The target was a GNAT family protein from Flavobacterium.

Target sequence: MCYPFLIIDKATNQVAGSTRYGYLNHASQKCEIGWTWYGKDFQRTGLNKACKYELLNFGFEKIQFNRIQFSADLENTRSQNAIEKLGAVKEGLFRNNYIDSEGKSKDDVYYSIILEEWENTKCEYFGEFV

Starting antibody Fv, numbered sequentially along each chain: VH: QVQLQQSGPELVRPGVSVKISCKGSGYTFTDFSIHWVKQSHAESLEWIGVIVPSAGKANYNQKFKDKATMTVDISSSTAYLELARLTSEDSAIYYCARTEPKARGLAYWGQGTLVTVSS VL: DIVMTQTPKFLLVSAGDKVTITCKASQSVYKVLTWYQQKPGQSPKLLIYYASNRYTGVPDRFTGSGYGTDFTFTISTVQAEDLAVYFCQQTFKLPRTFGGGTKVEIK

Backbone model:
Amino acid sequence: MCYPFLIIDKATNQVAGSTRYGYLNHASQKCEIGWTWYGKDFQRTGLNKACKYELLNFGFEKIQFNRIQFSADLENTRSQNAIEKLGAVKEGLFRNNYIDSEGKSKDDVYYSIILEEWENTKCEYFGEFV
Amino acid sequence: QVQLQQSGPELVRPGVSVKISCKGSGYTFTDFSIHWVKQSHAESLEWIGVIVPSAGKANYNQKFKDKATMTVDISSSTAYLELARLTSEDSAIYYCARTEPKARGLAYWGQGTLVTVSS
Amino acid sequence: DIVMTQTPKFLLVSAGDKVTITCKASQSVYKVLTWYQQKPGQSPKLLIYYASNRYTGVPDRFTGSGYGTDFTFTISTVQAEDLAVYFCQQTFKLPRTFGGGTKVEIK
Repeated sequence: MCYPFLIIDKATNQVAGSTRYGYLNHASQKCEIGWTWYGKDFQRTGLNKACKYELLNFGFEKIQFNRIQFSADLENTRSQNAIEKLGAVKEGLFRNNYIDSEGKSKDDVYYSIILEEWENTKCEYFGEFV
Repeated sequence: QVQLQQSGPELVRPGVSVKISCKGSGYTFTDFSIHWVKQSHAESLEWIGVIVPSAGKANYNQKFKDKATMTVDISSSTAYLELARLTSEDSAIYYCARTEPKARGLAYWGQGTLVTVSS
Repeated sequence: DIVMTQTPKFLLVSAGDKVTITCKASQSVYKVLTWYQQKPGQSPKLLIYYASNRYTGVPDRFTGSGYGTDFTFTISTVQAEDLAVYFCQQTFKLPRTFGGGTKVEIK
């Protein structure tokens, strides 16, 4: 189950991109944040971090998820570095977890933030939004 | 090459304040939090707090809330630790350190600033 | 605050010996536990993160293990250059808290 969001730039009042909660599981109170894209004019503007903050804050404080996770391809160091800069904790490698556009099985790396650490993570990694 | 360069040693009298600097280079200063750590003796490390440079927002260990003030100057890529109303218990080496996100730990440390409070 | 209890406080060993240091957290920190080495006159150096991962450039003789509340740091074959104070630190919650340190001396 997923729940998509539109990202709107306040300065221009234009649709800047989209993102979503994926793998939403209310019984276990968990989800994954991902499937994020931005229009070309909105890339490299700081918008991604602001959007991740809003989704994390809403997820932990309103929906009350216990766990929010992120994933990236094992070979995608740029995405891994970006997830780590959110304060997410690396949990492990999932072997052959998806098929790429060329039909090859690929490994994913999984990260999470859990409810118990959210207030501290918010202060340390997202202080500009608090 | 990431480098944190701290200001030199301070010898001060009780009751005054001291301000320690920590200049970051070799990286984008606003991308990483700066932590401050007190070392009273060889086997005593205490975490003072963390400051987020992009916002100037600090979070303090409650033990140091009334003693320490952390600030930043983004234009000079410099973090500051001010210690107020010094006593002999404040004599220590003070370190600044930057996080390494993949490790969720302090991988880059300044050389330390010795503060000596004498009567 | 999460209290980190580190033992022993002092070890006197011979070159080639195995060194074992433990840290116990007052509540679960999962695997979010870091080990530092501080040689005389130097700043701390990050050795182990997430309980068991060696940081870049750290020799294989340094290892860590543990999860939850009980953590172990080991030097498999201690060398003269390993004379230092070793600290654990939990990095799970604020305030970040250090263990009391373990001074390792070589005969």

All structures and binding effects here were computed, and confirming them would take experiments.

The first design combined heavy-chain K57→Y with light-chain L94→V and was predicted to bind far worse than the starting baseline. The lysine had grazed target G127 and V130, and the leucine had rested against target N120. The shorter valine may have fitted there poorly, but the model gave no reliable pose in which to check.

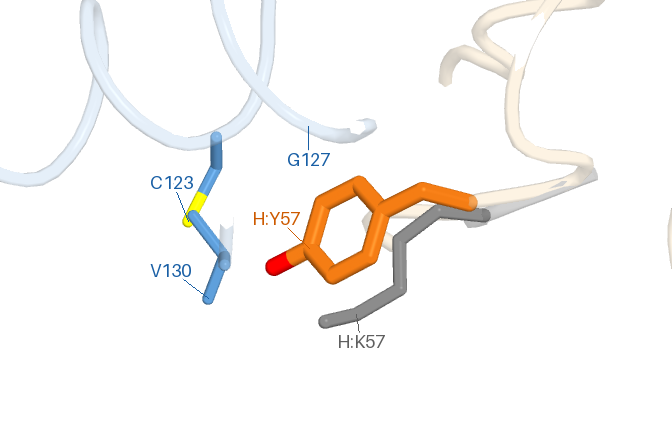
Heavy-chain K57→Y near target C123, G127 and V130, with the old side chain in gray, the new one in orange and target residues in blue. Here and below, any dashes link polar atoms that lie close in one sampled model; a bond that most other predictions lack is treated as absent in the text.

With heavy-chain D31→W and N59→W plus light-chain K93→Y, predicted affinity fell sharply. The two heavy-chain residues had only brushed target K85 and C123, respectively, while the lysine lay against target E116. The antibody could no longer be placed with confidence, perhaps because three bulky aromatics were too much for these polar sites.

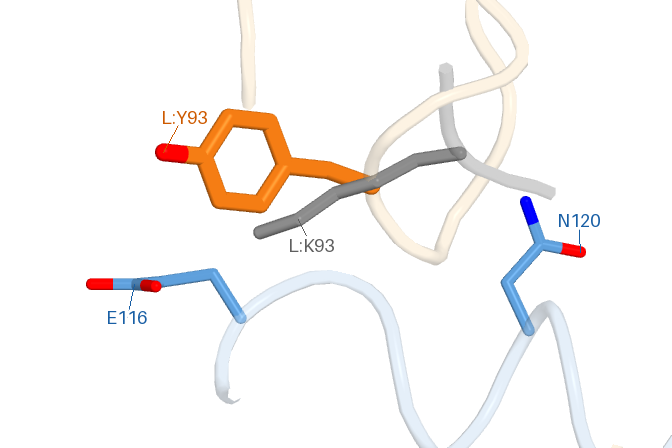
Light-chain K93→Y beside target E116 and N120.

Heavy-chain V52→G and S54→N with light-chain Y50→V left predicted affinity about the same. Glycine gave up the valine's packing against target E124 and G127, the light-chain valine hardly reached target V89, and the asparagine stayed at the fringe of target E128. Some packing was lost elsewhere too, but new hydrogen bonds to target Y125 and the backbone of target C123 may have compensated. The baseline was kept.

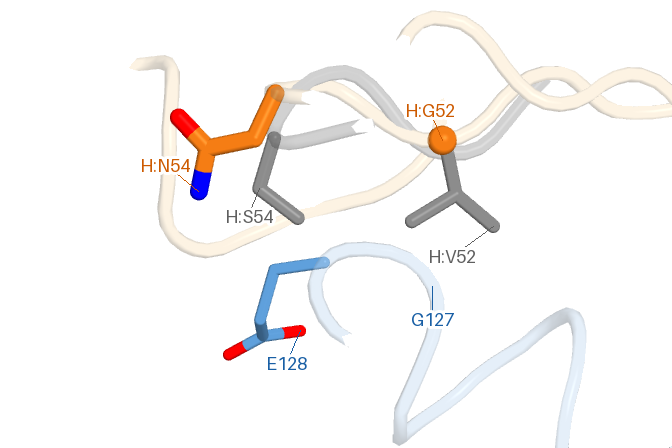
Heavy-chain V52→G and S54→N near target G127 and E128, with the old binder overlaid on the new pose.

The pairing of heavy-chain P101→Q and light-chain Y30→I was strongly disfavored by the calculation. The proline had sat against target E84 and K85, and the tyrosine against target I114. No dependable complex emerged, so the loss of either ring could have been responsible.

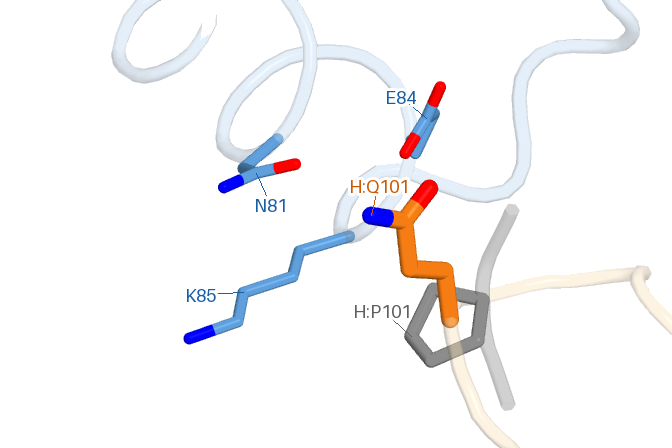
Heavy-chain P101→Q near target N81, E84 and K85, with the variant overlaid on the earlier pose.

Heavy-chain S33→R and light-chain V32→D made the antibody much less likely to bind, by the model. The serine had lain just within reach of target E124, and the valine had made a hydrophobic contact with target V89. The new binding mode was uncertain. Arginine may have been too long despite its complementary charge, and aspartate would be a poor partner for a nonpolar side chain.

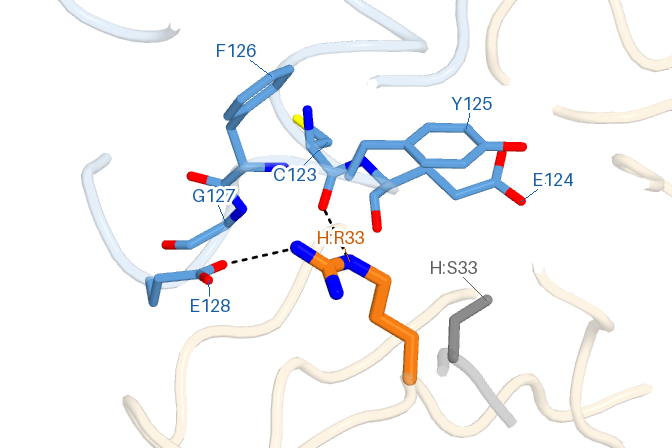
Heavy-chain S33→R beside the target stretch from C123 to E128.

A design carrying heavy-chain S33→T, K57→R and R104→Y was predicted to bind far worse. The first two changes were conservative and affected marginal contacts. Heavy-chain R104, however, had hydrogen-bonded to the backbone of target G87, leaned on target V89 and formed a salt bridge with target E117. Tyrosine cannot supply that combination, though without a trustworthy pose the blame could not be assigned.

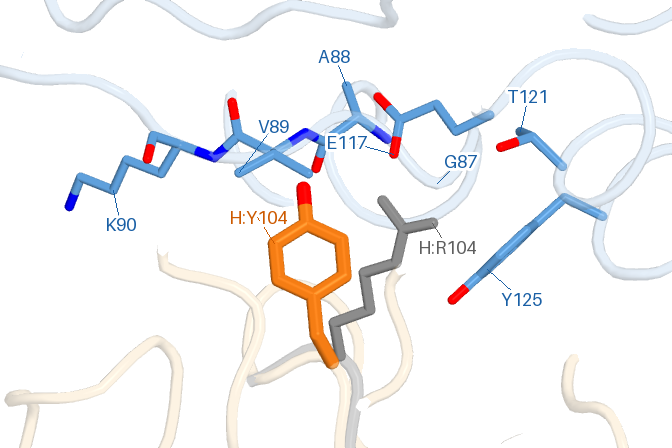
Heavy-chain R104→Y near target G87, V89, E117 and Y125, with the variant superimposed on the earlier pose.

After heavy-chain F32→L and K57→V with light-chain F92→Y, predicted affinity decreased steeply. Heavy-chain F32 had lain against target K85, and light-chain F92 against target I114, E116 and E117. Removing one ring or adding a hydroxyl to the other may have disturbed that packing. As with the earlier replacements of heavy-chain K57, the model settled on no clear arrangement.

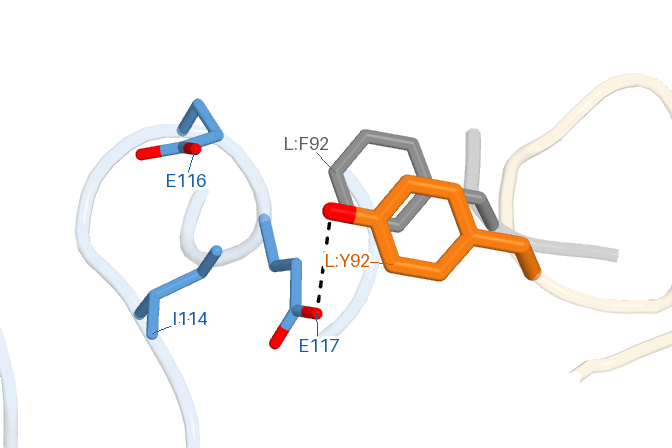
Light-chain F92→Y among target I114, E116 and E117.

Heavy-chain S33→K, S54→M and A55→L were heavily disfavored as a set. The serines had skimmed target E124 and E128, respectively, and the alanine had fitted against target E128. Enlarging all three may have crowded this target helix, although no convincing structure was obtained.

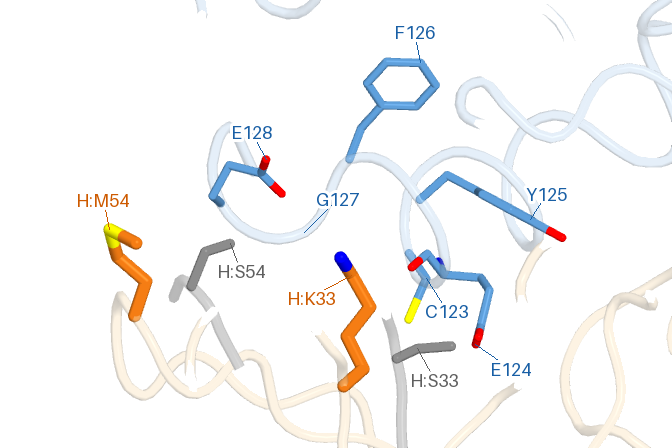
Heavy-chain S33→K and S54→M along target residues C123 to E128.

Combining heavy-chain F32→M with light-chain Y30→P and L94→P brought a large fall in predicted affinity. The original residues had contacted target K85, I114 and N120, respectively, and the variant's placement was unresolved. Proline restricts the backbone and removes an amide hydrogen, so two light-chain loops may have changed shape as well as losing side-chain contacts.

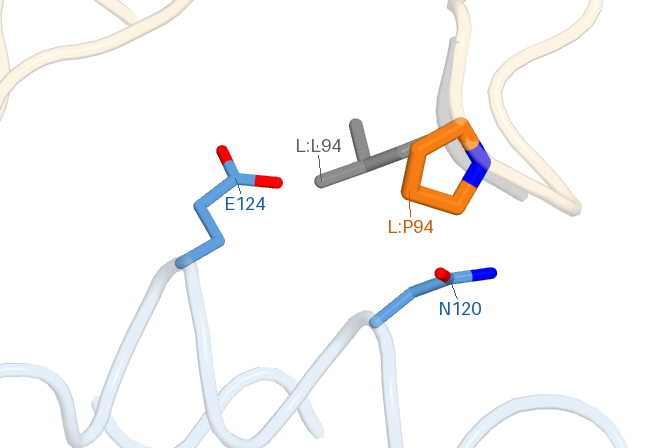
Light-chain L94→P near target N120 and E124, with the variant set onto the earlier pose.

The design with heavy-chain S33→N and light-chain K31→Q was predicted to bind better. Where serine had scarcely reached target E124, asparagine hydrogen-bonded to its backbone, and glutamine preserved the lysine's bond to the backbone of target K90. Heavy-chain V52 and K102 lost their packing against target E124 and E84, respectively. Asparagine plausibly offered a reach and geometry that threonine, lysine and arginine had lacked, but neither change was tested alone. Both entered the baseline.

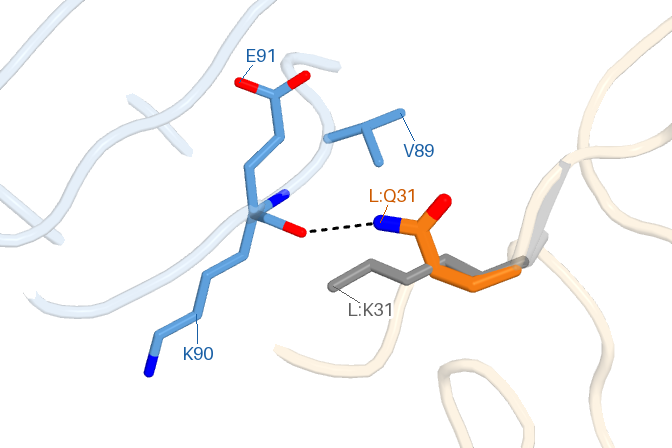
Light-chain K31→Q beside target V89, K90 and E91.

On that baseline, heavy-chain R104→Y with light-chain F92→M lowered predicted affinity. The tyrosine settled against target Y125, giving up the arginine's contacts with target G87, V89 and E117. Methionine still met target E116 and E117 but missed target I114. Light-chain Q31 and V32 also lost hold of target K90 and V89. New contacts elsewhere, including a hydrogen bond from light-chain R96 to target N120, apparently did not make up the difference.

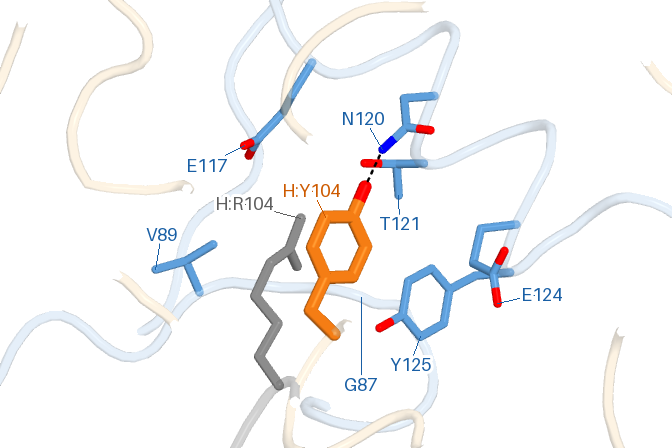
Heavy-chain R104→Y with surrounding target residues, including G87, V89, E117 and Y125.

Heavy-chain P101→D together with light-chain F92→M and K93→N gave a design far less likely to bind, by the model. The aspartate gained a salt bridge with target K85 but lost the proline's packing against target E84. The asparagine gave up the salt bridge and packing that lysine had with target E116, and light-chain V32 came away from target V89. Methionine retained the phenylalanine's partners, and its backbone bonded to target N120. These mixed exchanges did not explain so large a drop.

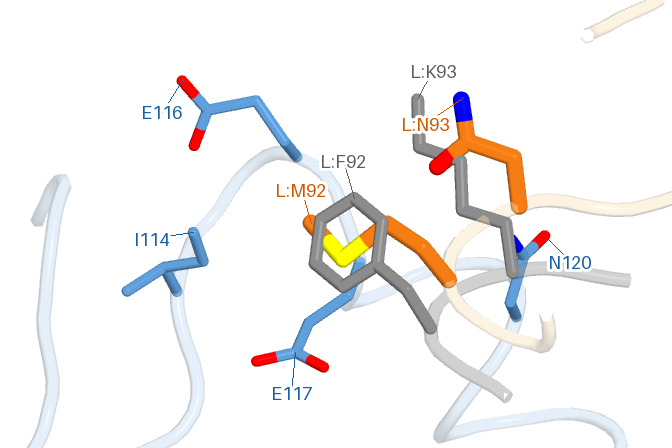
Light-chain F92→M and K93→N near target I114, E116, E117 and N120.

With light-chain K93→L and R96→K, predicted affinity rose. Leucine traded the salt bridge with target E116 for packing against target E117, while the new lysine maintained the arginine's salt bridge with target E124. Heavy-chain K102 also regained contact with target E84. This suggested that light-chain position 93 could do without a charge if an aliphatic side chain supplied packing. Both changes were carried forward.

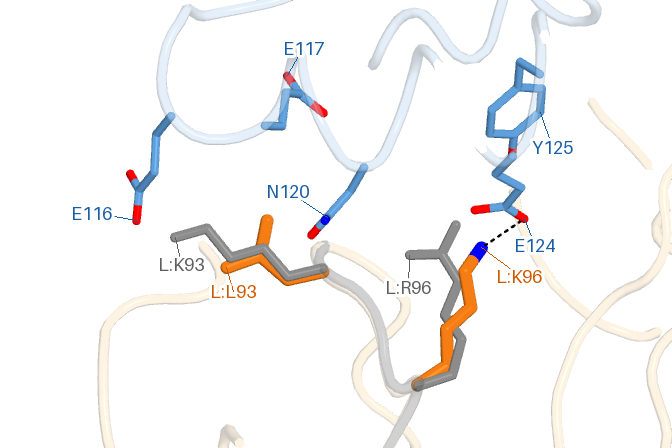
Light-chain K93→L and R96→K near target E116, E117, N120, E124 and Y125.

Heavy-chain N59→K and P101→Y were, as a pair, neither favored nor disfavored by the calculation. The lysine made no lasting contact, whereas asparagine had touched target C123 and hydrogen-bonded to its backbone. The tyrosine kept the proline's contacts with target E84 and K85 and also reached target Y125, but heavy-chain F32 lost target K85. Gains and losses seemed to cancel, and the baseline stayed.

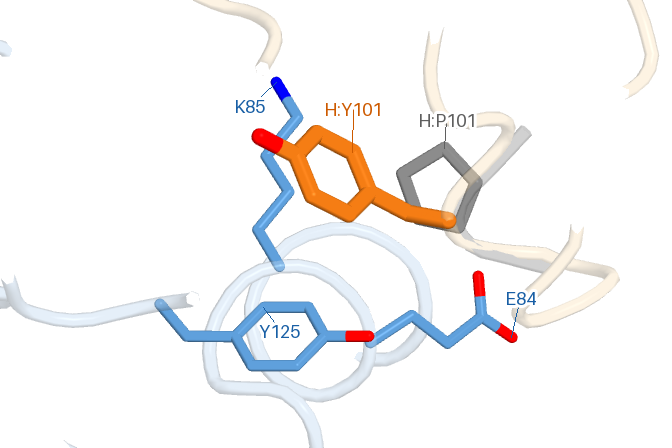
Heavy-chain P101→Y beside target E84, K85 and Y125.

Heavy-chain P53→T and T99→E plus light-chain L94→M increased predicted affinity, and all three were kept. Heavy-chain position 53 had no stable target contact before or after. The glutamate, unlike the threonine it replaced, lay against target Y125 and hydrogen-bonded to it, though this put its charge close to that of target E124. Methionine preserved the leucine's packing and backbone hydrogen bond with target N120. Elsewhere, heavy-chain V52 regained target E124 and light-chain L93 reached target N120. The added contacts may have outweighed the repulsion, but no single change could be credited.

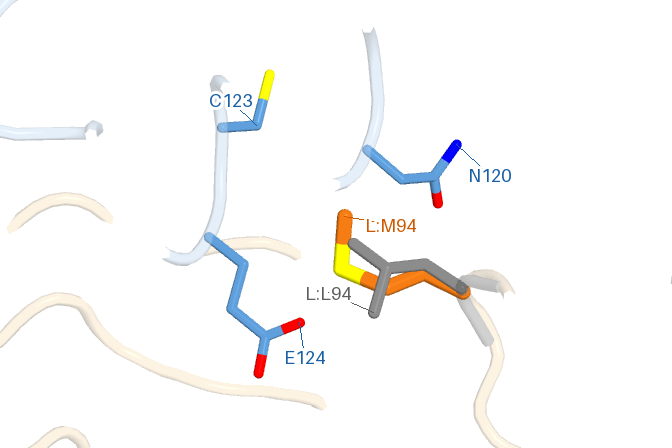
Light-chain L94→M near target N120, C123 and E124.

That design was the best overall, with a confidently modelled interface and far better predicted binding than the start. It carried heavy-chain S33→N, P53→T and T99→E, and light-chain K31→Q, K93→L, L94→M and R96→K.

Final sequence: VH: QVQLQQSGPELVRPGVSVKISCKGSGYTFTDFNIHWVKQSHAESLEWIGVIVTSAGKANYNQKFKDKATMTVDISSSTAYLELARLTSEDSAIYYCAREEPKARGLAYWGQGTLVTVSS VL: DIVMTQTPKFLLVSAGDKVTITCKASQSVYQVLTWYQQKPGQSPKLLIYYASNRYTGVPDRFTGSGYGTDFTFTISTVQAEDLAVYFCQQTFLMPKTFGGGTKVEIK

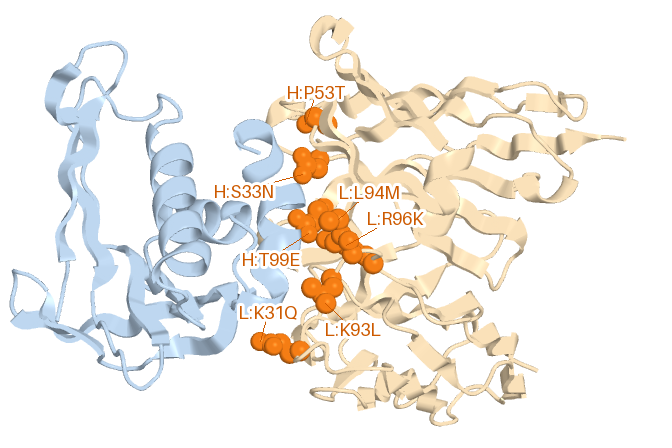
The whole final complex, with the target in pale blue, the binder in pale orange and side chains that differ from the start as orange spheres.

Overall, the predictions favored positive side chains facing the target's acidic helical surface: heavy-chain R104 at target E117, and lysine or arginine at light-chain 96 for target E124. They also favored polar groups able to reach the target backbone, with heavy-chain N33 at target E124, heavy-chain N59 at target C123, heavy-chain K57 at target G127 and V130, and light-chain Q31 at target K90. Heavy-chain E99 supplied a hydrogen-bond partner for target Y125.

The favored packing came from aromatic and aliphatic residues. Light-chain Y30 and F92 covered target I114, light-chain V32 and Y50 met target V89, light-chain L93 and M94 met target N120, and heavy-chain F32 and P101 lay against target K85.

The calculation disfavored designs with long basic residues at heavy-chain 33, replacements of heavy-chain K57 or R104, replacements of heavy-chain F32 or light-chain Y30 or F92, aspartate at light-chain 32, or new prolines in the light-chain contact loops. Because every design combined changes, each of these preferences remained an inference.